The target is the large ribosomal subunit protein eL30 from a Hadesarchaea archaeon, a small protein that may be shown here as one domain of a longer chain. Every statement about binding below, structures and outcomes alike, comes from computer prediction, and nothing has been measured.

Target sequence: MDMEKELARAMQTGKVVLGTDRSLKAVKRGEAKLVILASNCPEDVADDFKHYSKISELKVIHLDKNSRELGIICGVPFTVNVLAVIDPGDSAILSAVGSG

The binder is an antibody Fv, with a heavy chain variable domain (HC) and a light chain variable domain (LC). Numbering runs sequentially along each chain as shown.

Starting binder sequence: VH: DVQLQESGPSLVKPSQTLSLTCSVTGDSSSAERMSWIRKFPGNRLEYMGFVYYEEYAAYNPSLKSRISITRDTSKNQYYLDLNSVTTEDTATYYCANVMKGYWGQGTLVTVSA VL: DIVLTQSPATLSVTPGNSVSLSCRASQSVSTLLHWYQQKSHESPRLLIKYTTESASGIPSRFSGSGSGTDFTLSINSVETEDFGMYFCQQAYGALNTFGGGTKLEIK

The two are predicted to dock like this:
């Protein structure tokens, strides 16, 4: 599974919220199906999302991509520490997280 | 399926603002990133910029002082404004979701005195 | 900006023969490169996405390869409907710039 390609597909065909504050709001509203953290995401920020994964069915993962690389993958001109997948669209991104 | 349709003037005078609209019909969930591209005489394509539905926008540096790309999600419409046009802005203008490969039919805009 | 250089600018081919079109990026774009075809009076048509993946409805004679800075679109057994312009486009940078194009024409 190439997570970079699947995230790009989710950006193209689904709905992805970019940024720490917007992602946290989506999680609190129960809209997020997956949260992806950059490899250099600040630990205090990452811990907030990990807390929600412990008390709900939300999956939270790190990509081995820093926030600059993650922004590039998402096709935006800014860094992305956190993103939330609301609708995977045509991507297999949710299946990749769930596979053993 | 998604359909994209450009509309606006076909003739604009130098120094005026070129304003175009891109209307999206069909599956509106496919409109998360919308770009404007133009094709000059001689077949060169220029990526002008984009807007992502969280109102993130980025513009080609060569156009940055003259360009605005905006959206109205309630109408499923995207707008291009290009200020202070010259004859060198004569081109066919497309709206597109370039990552999905959806393009409008294009609209030819001629800039002429 | 990431500059894409396509070569050759024009490629003349007899139908039935195979060709390769080159796209070189000024910096690595990983595998985030698409290929488009544009025939006269038509909008661009996506052929290959993410370097190697055929878009929906694209004939198998079109294939893509490469990574990083060097990419190739191959057309096996060119057919008469294949003549037109071919553009590469990178999706790595925020601005998804295009190459200058290769014109495929009948020999």
């Amino acid at each position: 599974m190439d997570m970079e390609k699947e995230l790009a597909r989710a950006m193209q065909t689904g709905k992805v919220v970019l940024g720490t504050d917007r992602s946290l709001k989506a999680v609190k509203r129960g809209e997020a199906k997956l949260v992806i953290l950059a490899s250099n995401c600040p630990e205090d920020v990452a811990d907030d999302f990990k807390h929600y994964s412990k008390i709900s069915e939300l999956k939270v993962i790190h990509l081995d991509k820093n926030s600059r690389e993650l922004g590039i993958i998402c096709g935006v001109p800014f860094t992305v520490n956190v993103l939330a997948v609301i609708d995977p669209g045509d991507s297999a991104i949710l299946s990749a997280v769930g596979s053993g | 399926d998604v359909q994209l349709q450009e509309s606006g003037p076909s003739l604009v005078k130098p120094s005026q603002t070129l304003s175009l609209t891109c209307s999206v019909t069909g599956d509106s969930s496919s409109a998360e990133r919308m770009s404007w591209i133009r094709k000059f005489p001689g077949n060169r394509l220029e990526y002008m910029g984009f807007v992502y539905y969280e109102e993130y926008a980025a513009y080609n540096p060569s156009l940055k002082s003259r360009i605005s790309i905006t959206r109205d999600t309630s109408k499923n419409q995207y707008y291009l404004d290009l200020n202070s046009v010259t004859t060198e802005d004569t081109a066919t203008y497309y709206c597109a979701n370039v990552m999905k490969g959806y393009w409008g039919q294009g609209t030819l805009v001629t800039v002429s005195a | 900006d990431i500059v894409l250089t396509q070569s050759p600018a024009t490629l003349s081919v007899t139908p039935g023969n195979s060709v390769s079109l080159s796209c070189r990026a000024s910096q690595s774009v990983s595998t985030l490169l698409h290929w488009y075809q544009q025939k006269s009076h038509e909008s661009p048509r996506l052929l290959i996405k993410y370097t190697t993946e055929s878009a929906s409805g694209i004939p198998s004679r079109f294939s893509g390869s490469g990574s990083g800075t060097d990419f190739t679109l191959s057309i096996n057994s060119v057919e008469t409907e294949d003549f037109g312009m071919y553009f590469c486009q990178q999706a790595y940078g925020a601005l998804n710039t295009f190459g200058g194009g290769t014109k495929l024409e009948i020999k």

The site on the target combines a helix (K5, A8, R9, M11, Q12), the loop and strand that follow it (T13 to L18), and a greasy patch formed by I72, I73, V76, P77 and F78. Positive charge is plentiful, from K5, R9, K15 and R22, while D90 adds a negative spot. In the starting model, HC CDR-H2 supplies much of the contact: Y52 sits on target M11 and H-bonds to the backbone of V16, Y53 lies on K15, and Y56 covers L18, V76 and F78. On the light chain, Y50 rests on K5, E53 forms salt bridges with K5 and R9, and Y92 meets I72. This starting design is the first baseline. Each mutant is compared with the baseline of its moment.

The first mutant carries two changes. The HC Y53→W/V98→G variant is thought to leave this binder better able to bind the target, so it becomes the baseline. HC Y53, in CDR-H2, packs on target K15, and W53 does the same. HC V98, in CDR-H3, has no steady target contact before or after the change. A plausible reason for the gain is the larger aromatic surface that tryptophan offers K15, but the pair is not separated, so the credit stays shared.

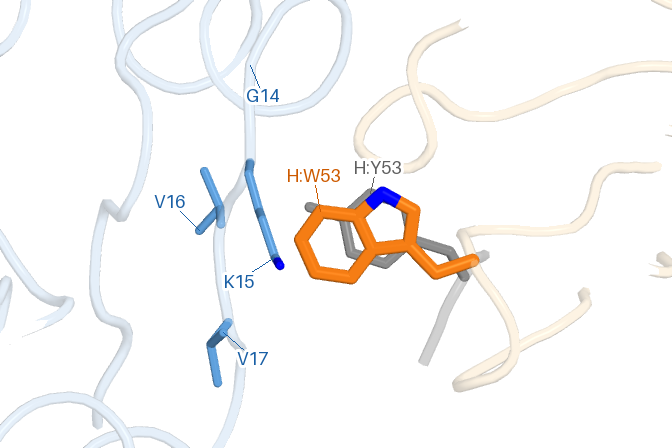
HC Y53→W beside target G14, K15, V16 and V17, with the old side chain in gray, the new one in orange and the target's residues in blue. Here and below, any dashes link polar atoms that lie close in one sampled model; some don't hold up in repeat predictions, and the text doesn't count them.

For the HC A31→L/Y56→F variant, the predicted binding affinity holds steady, and the baseline is kept. HC position 31 makes no steady contact with either residue. HC Y56 packs on target V76 and F78; F56 keeps both and adds L18. LC Y50 also gains an H-bond to Q12. Phenylalanine keeps the aromatic ring and loses only the hydroxyl, which probably matters little against such a nonpolar patch.

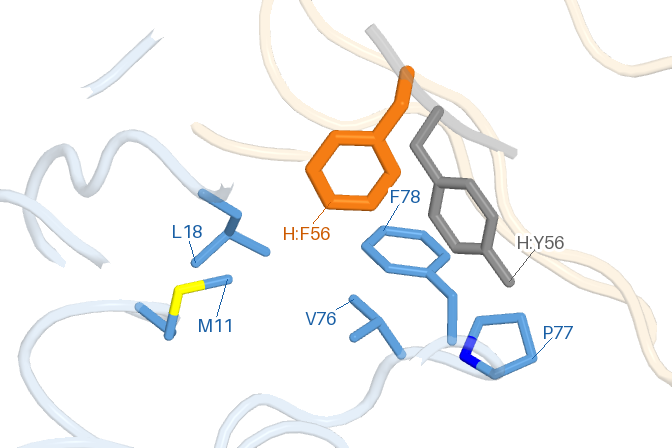
HC Y56→F near target M11, L18, V76, P77 and F78.

With HC Y52→H/LC Y50→R, this binder is predicted to grip the target far worse, and the baseline stays. In the baseline, HC Y52 packs on target M11 and H-bonds to the backbone of M11 and V16. LC Y50 packs on K5 and R9 and H-bonds to the backbone of R9. The model cannot place the mutant reliably, so its new contacts are unknown. Arginine at LC 50 would bring positive charge towards two positive residues, a likely part of the trouble.

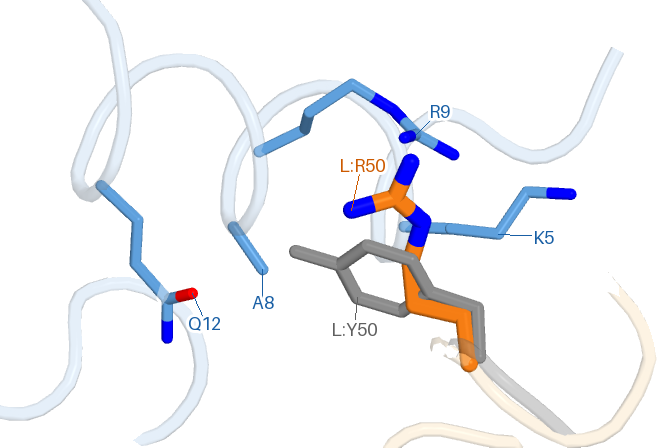
LC Y50→R near target K5, A8, R9 and Q12, with the variant laid onto the earlier design's pose.

The LC Y92→H/G93→L variant is thought to leave this binder less able to bind the target, so neither change is kept. Both positions are in CDR-L3. H92 still packs on target I72, as Y92 does, and L93 now packs there too, where G93 only grazes G75. HC W53 gains contact with V17, while LC L32 loses K5. Histidine is more polar than tyrosine and may suit isoleucine less well, but the contacts do not settle the matter.

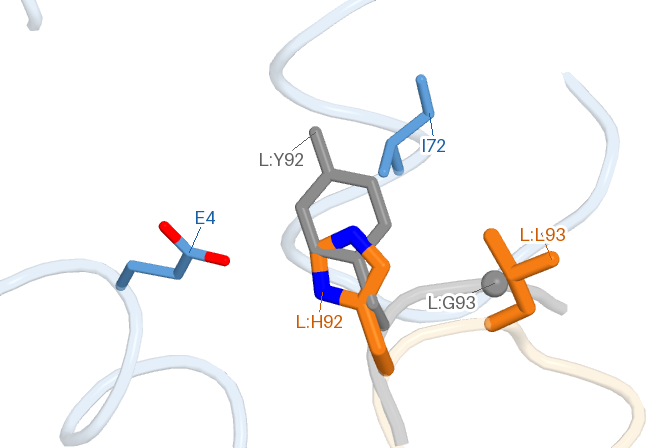
LC Y92→H and LC G93→L near target E4 and I72.

For the HC F50→Y/Y56→N variant, the predicted binding affinity holds steady, and the baseline is unchanged. HC F50 only grazes target G75, whereas Y50 H-bonds to its backbone. At HC 56, packing on V76 and F78 gives way to an H-bond from N56 to R22. HC W53 also gains an H-bond to the backbone of V16 and packing on V17 and I86. The new polar contacts may roughly pay for the lost greasy ones.

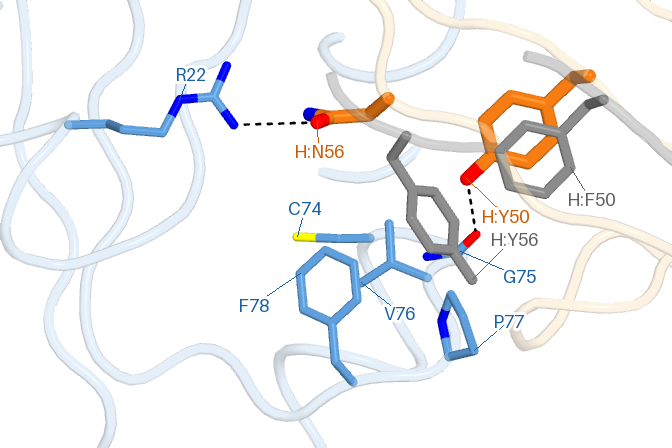
HC F50→Y and HC Y56→N near target R22, C74, G75, V76, P77 and F78.

With HC Y52→N/LC S30→V/LC Y50→R/LC Y92→W, this binder is predicted to grip the target far worse, and all four changes are dropped. The baseline contacts at stake are HC Y52 with M11 and V16, LC S30 H-bonded to E4, LC Y50 with K5 and R9, and LC Y92 on I72. Again the mutant has no dependable modelled position. Valine cannot replace the side-chain H-bond of S30, and R50 again places like charge near K5 and R9; which change does most harm is unresolved.

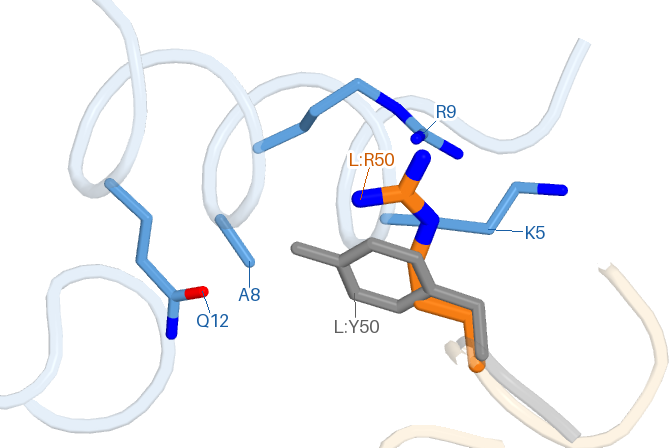
LC Y50→R near target K5, A8, R9 and Q12, with this variant laid onto the earlier design's pose.

The HC F50→L/LC Y92→F variant is thought to leave this binder less able to bind the target, and the baseline stands. HC F50's light touch on target G75 disappears with L50. LC F92 meets I72 and G75 only lightly, where Y92 packs firmly on I72. LC L32 loses K5, and LC K49 no longer sits near the like-charged R9. HC W53 gains V17, and the backbone of LC A94 H-bonds with that of G75. The weaker cover over I72 may outweigh these gains.

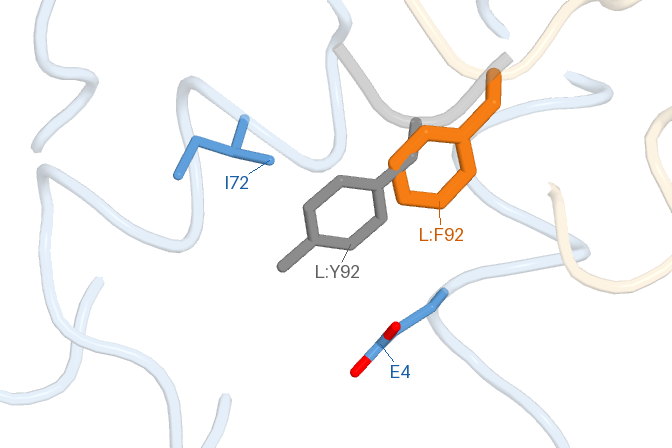
LC Y92→F near target E4 and I72.

For the HC Y52→W/Y56→S variant, the predicted binding affinity declines, so the baseline remains. W52 turns to target L18 and V76, giving up Y52's packing on M11 and its H-bonds to the backbone of M11 and V16. S56 swaps packing on V76 and F78 for an H-bond to R22. HC W53 picks up V17 and I86. The likeliest cost is the lost backbone H-bonding, though the two changes are not separated.

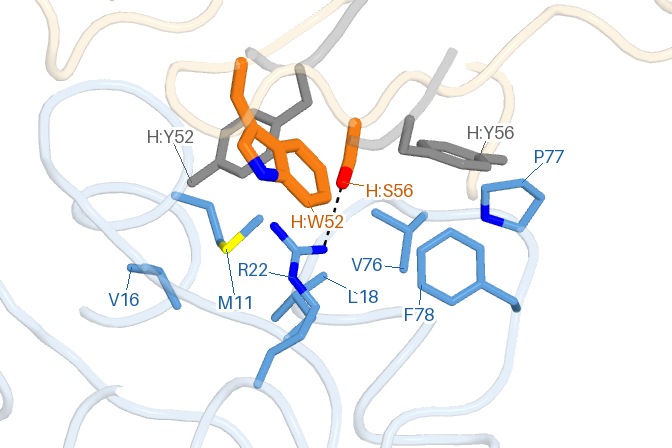
HC Y52→W and HC Y56→S near target M11, V16, L18, R22, V76, P77 and F78.

With HC Y56→S/LC Y92→N, this binder is predicted to grip the target worse, and neither change is carried forward. This time HC S56 finds no steady target contact, leaving V76 and F78 without the tyrosine's cover. LC N92 only brushes I72. HC Y52 loses its H-bond to the backbone of M11, and LC L32 loses K5, while HC W53 gains V17. Two small polar side chains probably cover greasy residues poorly.

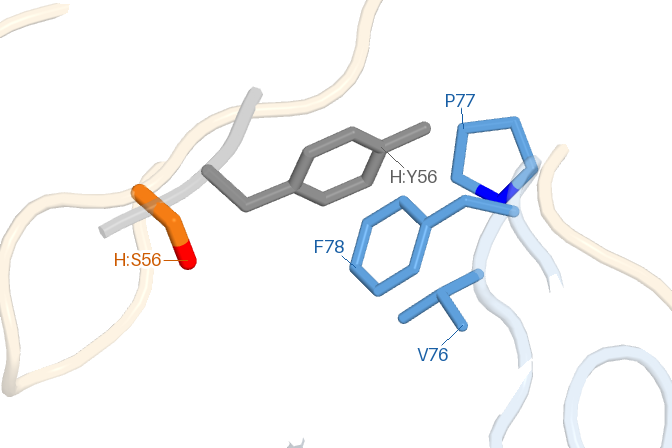
HC Y56→S near target V76, P77 and F78.

The LC Y50→G/N96→R variant is thought to leave this binder far less able to bind the target, and the baseline is retained. LC Y50 packs on target K5 and R9 and H-bonds to the backbone of R9; N96 makes only slight contact with Q12. No reliable placement emerges for the mutant. Glycine has no side chain with which to replace the tyrosine's contacts, a probable contributor, although N96→R may also matter.

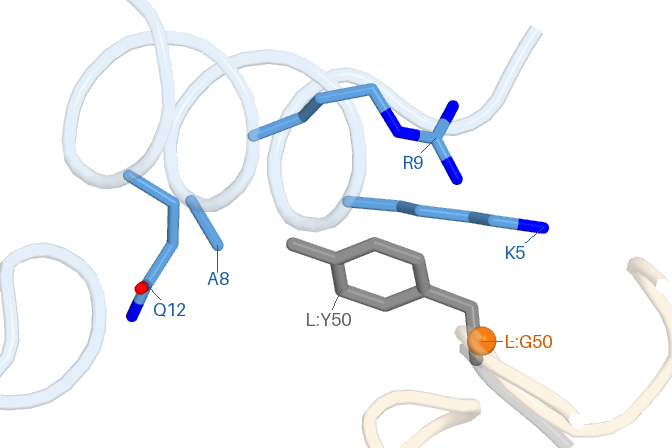
LC Y50→G near target K5, A8, R9 and Q12.

For the HC E32→P variant, the predicted binding affinity improves, and this mutant becomes the baseline. It is a single change, so the gain belongs to it. In CDR-H1, E32 only skims target M11, T13 and G14, while P32 packs steadily on T13 and G14. The backbone of LC G93 also gains an H-bond with that of I72. Replacing a charged side chain with a compact nonpolar one probably favors this close contact.

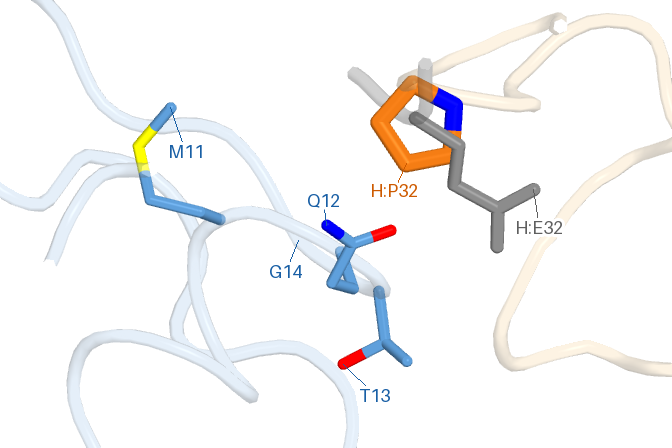
HC E32→P near target M11, Q12, T13 and G14.

With HC W53→F/HC K100→R/LC A94→S/LC N96→S, this binder is predicted to grip the target worse, and the baseline holds. HC F53 still packs on target K15. HC R100 keeps K100's packing on T13 and adds an H-bond to its backbone and a salt bridge with D90. LC S94 touches V76 and P77 more lightly than A94, and LC 96 has no steady contact either way. The H-bond between the backbones of LC G93 and I72 is lost, which may offset R100's gains.

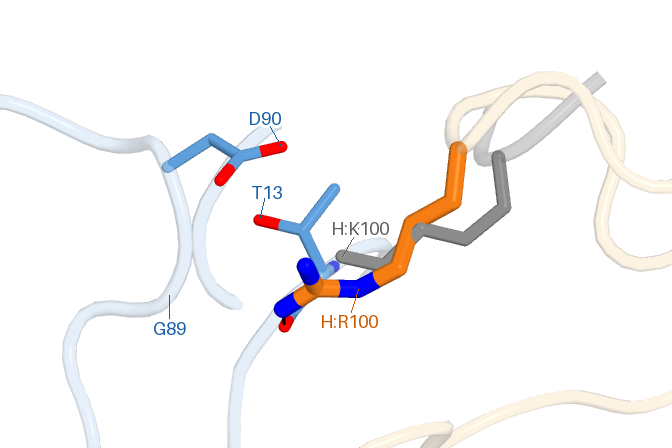
HC K100→R near target T13, G89 and D90.

The HC M34→L/LC A91→T variant is thought to leave this binder just as able to bind the target, so the baseline is unchanged. HC position 34, in CDR-H1, makes no steady target contact with either residue. LC T91 only grazes Q12, where A91 has no steady contact. With so little altered at the interface, an even result is unsurprising.

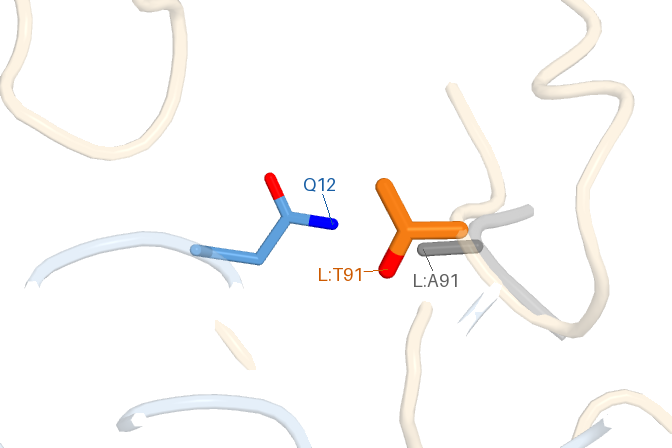
LC A91→T near target Q12.

For the HC A58→V/LC L32→F/LC A91→S/LC N96→T variant, the predicted binding affinity improves, and all four changes enter the baseline. HC V58 packs on target P77 as A58 does. LC F32 keeps L32's packing on K5 and A8 and adds I73. LC positions 91 and 96 have no steady target contact before or after. The broader aromatic side chain at LC 32 may help by covering more nonpolar surface, but the group is not separated.

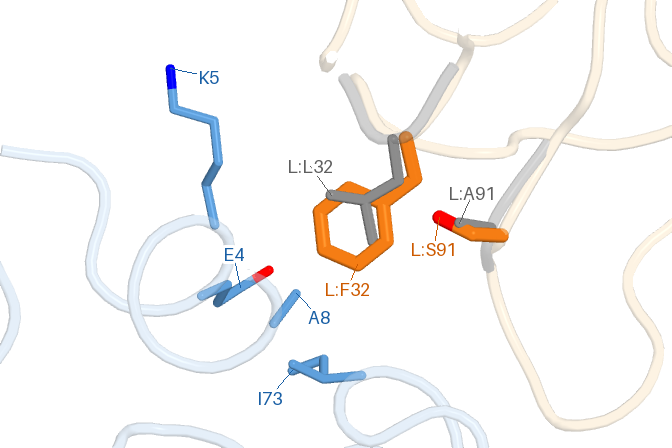
LC L32→F and LC A91→S near target E4, K5, A8 and I73.

With HC E54→D/Y56→M, this binder is predicted to grip the target better, and both changes join the baseline. HC E54 has no steady target contact, while D54 forms a salt bridge with R22. HC Y56 packs on V76; M56 packs on V76 and F78. HC W53 also gains an H-bond to the backbone of V16 and packing on V17. Opposite charges at R22 and a flexible greasy side chain on the patch are both reasonable contributors.

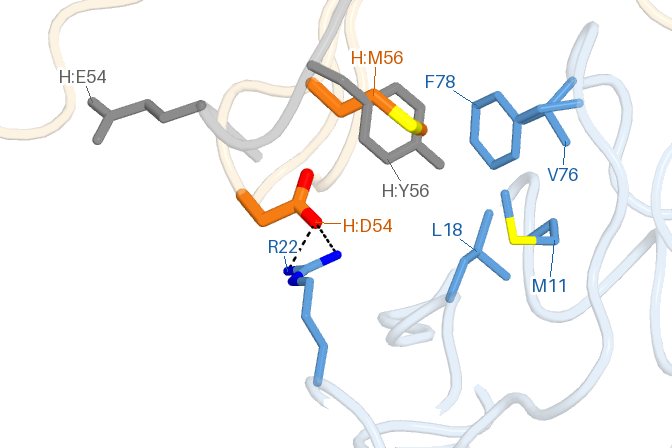
HC E54→D and HC Y56→M near target M11, L18, R22, V76 and F78.

The HC W53→F/LC A94→S variant is thought to leave this binder just as able to bind the target, and the baseline stays. HC F53 packs on target K15 and V16, losing W53's packing on V17 and its H-bond to the backbone of V16, which phenylalanine's nonpolar side chain cannot make. LC S94 keeps contact with V76 and P77, while LC Y50 loses A8. The contacts suggest a loss that the predicted outcome does not show.

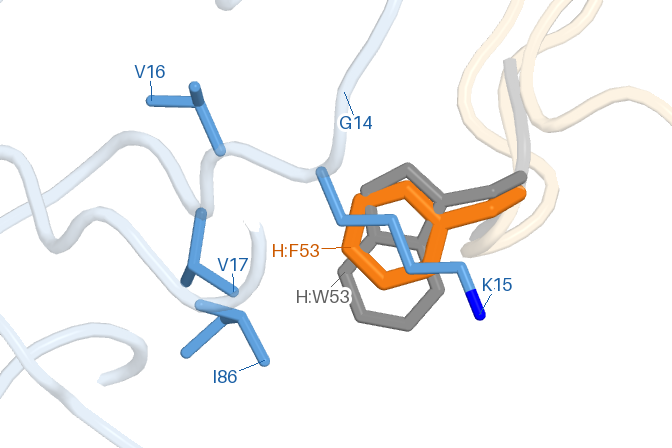
HC W53→F near target G14, K15, V16, V17 and I86.

For the LC F32→E/Y50→D variant, the predicted binding affinity declines, and neither change is kept. LC F32 packs on target K5, A8 and I73, but E32 only grazes A8 and Q12. LC D50 gains a salt bridge with R9 and still packs on K5, yet gives up A8. HC P32 gains K15, LC S91 gains an H-bond to Q12, and HC M56 loses F78. The new salt bridge probably does not repay the lost aromatic and nonpolar contact.

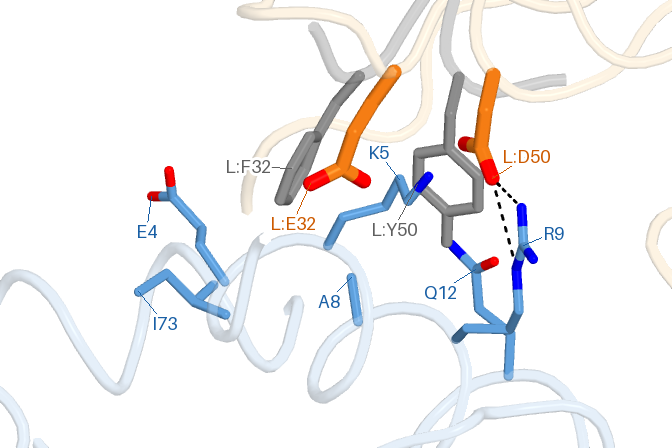
LC F32→E and LC Y50→D near target E4, K5, A8, R9, Q12 and I73.

The overall best is therefore the baseline reached with HC E54→D/Y56→M, predicted to bind far better than the starting design. It carries HC E32→P, Y53→W, E54→D, Y56→M, A58→V and V98→G, with LC L32→F, A91→S and N96→T.

Final binder sequence: VH: DVQLQESGPSLVKPSQTLSLTCSVTGDSSSAPRMSWIRKFPGNRLEYMGFVYWDEMAVYNPSLKSRISITRDTSKNQYYLDLNSVTTEDTATYYCANGMKGYWGQGTLVTVSA VL: DIVLTQSPATLSVTPGNSVSLSCRASQSVSTFLHWYQQKSHESPRLLIKYTTESASGIPSRFSGSGSGTDFTLSINSVETEDFGMYFCQQSYGALTTFGGGTKLEIK

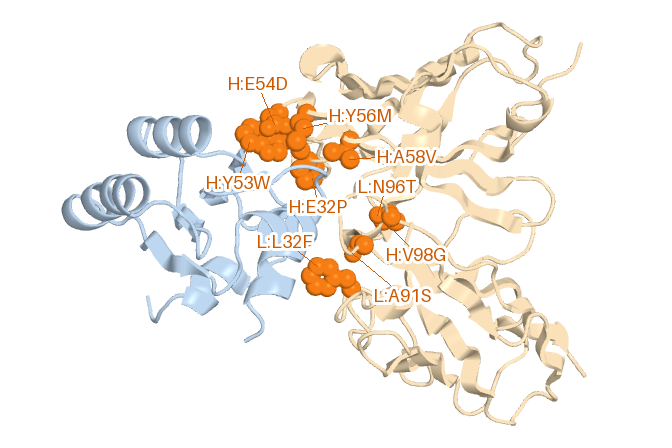
The whole final complex, with the target in pale blue, the binder in pale orange and the side chains that differ from the start as orange spheres.

What does this target want from a binder? The predictions favor tyrosine at HC 52, which packs on M11 and H-bonds to the backbone around it, and at LC 50, which lies across K5, A8 and R9. Every mutant that replaces either one is predicted to do worse, though always alongside other changes. LC 92 follows the same pattern: tyrosine covers I72, and histidine, phenylalanine, asparagine and tryptophan all appear in weaker mutants.

At HC 53, a large aromatic side chain suits K15; tryptophan arrives with a gain, but phenylalanine comes out even in one pairing, so the preference is mild. HC 56 faces V76 and F78 and tolerates tyrosine, phenylalanine, methionine and even asparagine, while serine appears only in weaker mutants. LC 32 favors a broad nonpolar side chain over glutamate. Proline at HC 32 has the clearest support, since it is tested alone.

For charge, the predictions favor acids facing the target's positive residues, as with HC D54 at R22 and LC E53 at K5 and R9, provided they do not displace good packing. Lysine at HC 100 can pair with D90. What to avoid is added positive charge beside K5 and R9, and small or polar side chains where the greasy patch needs cover.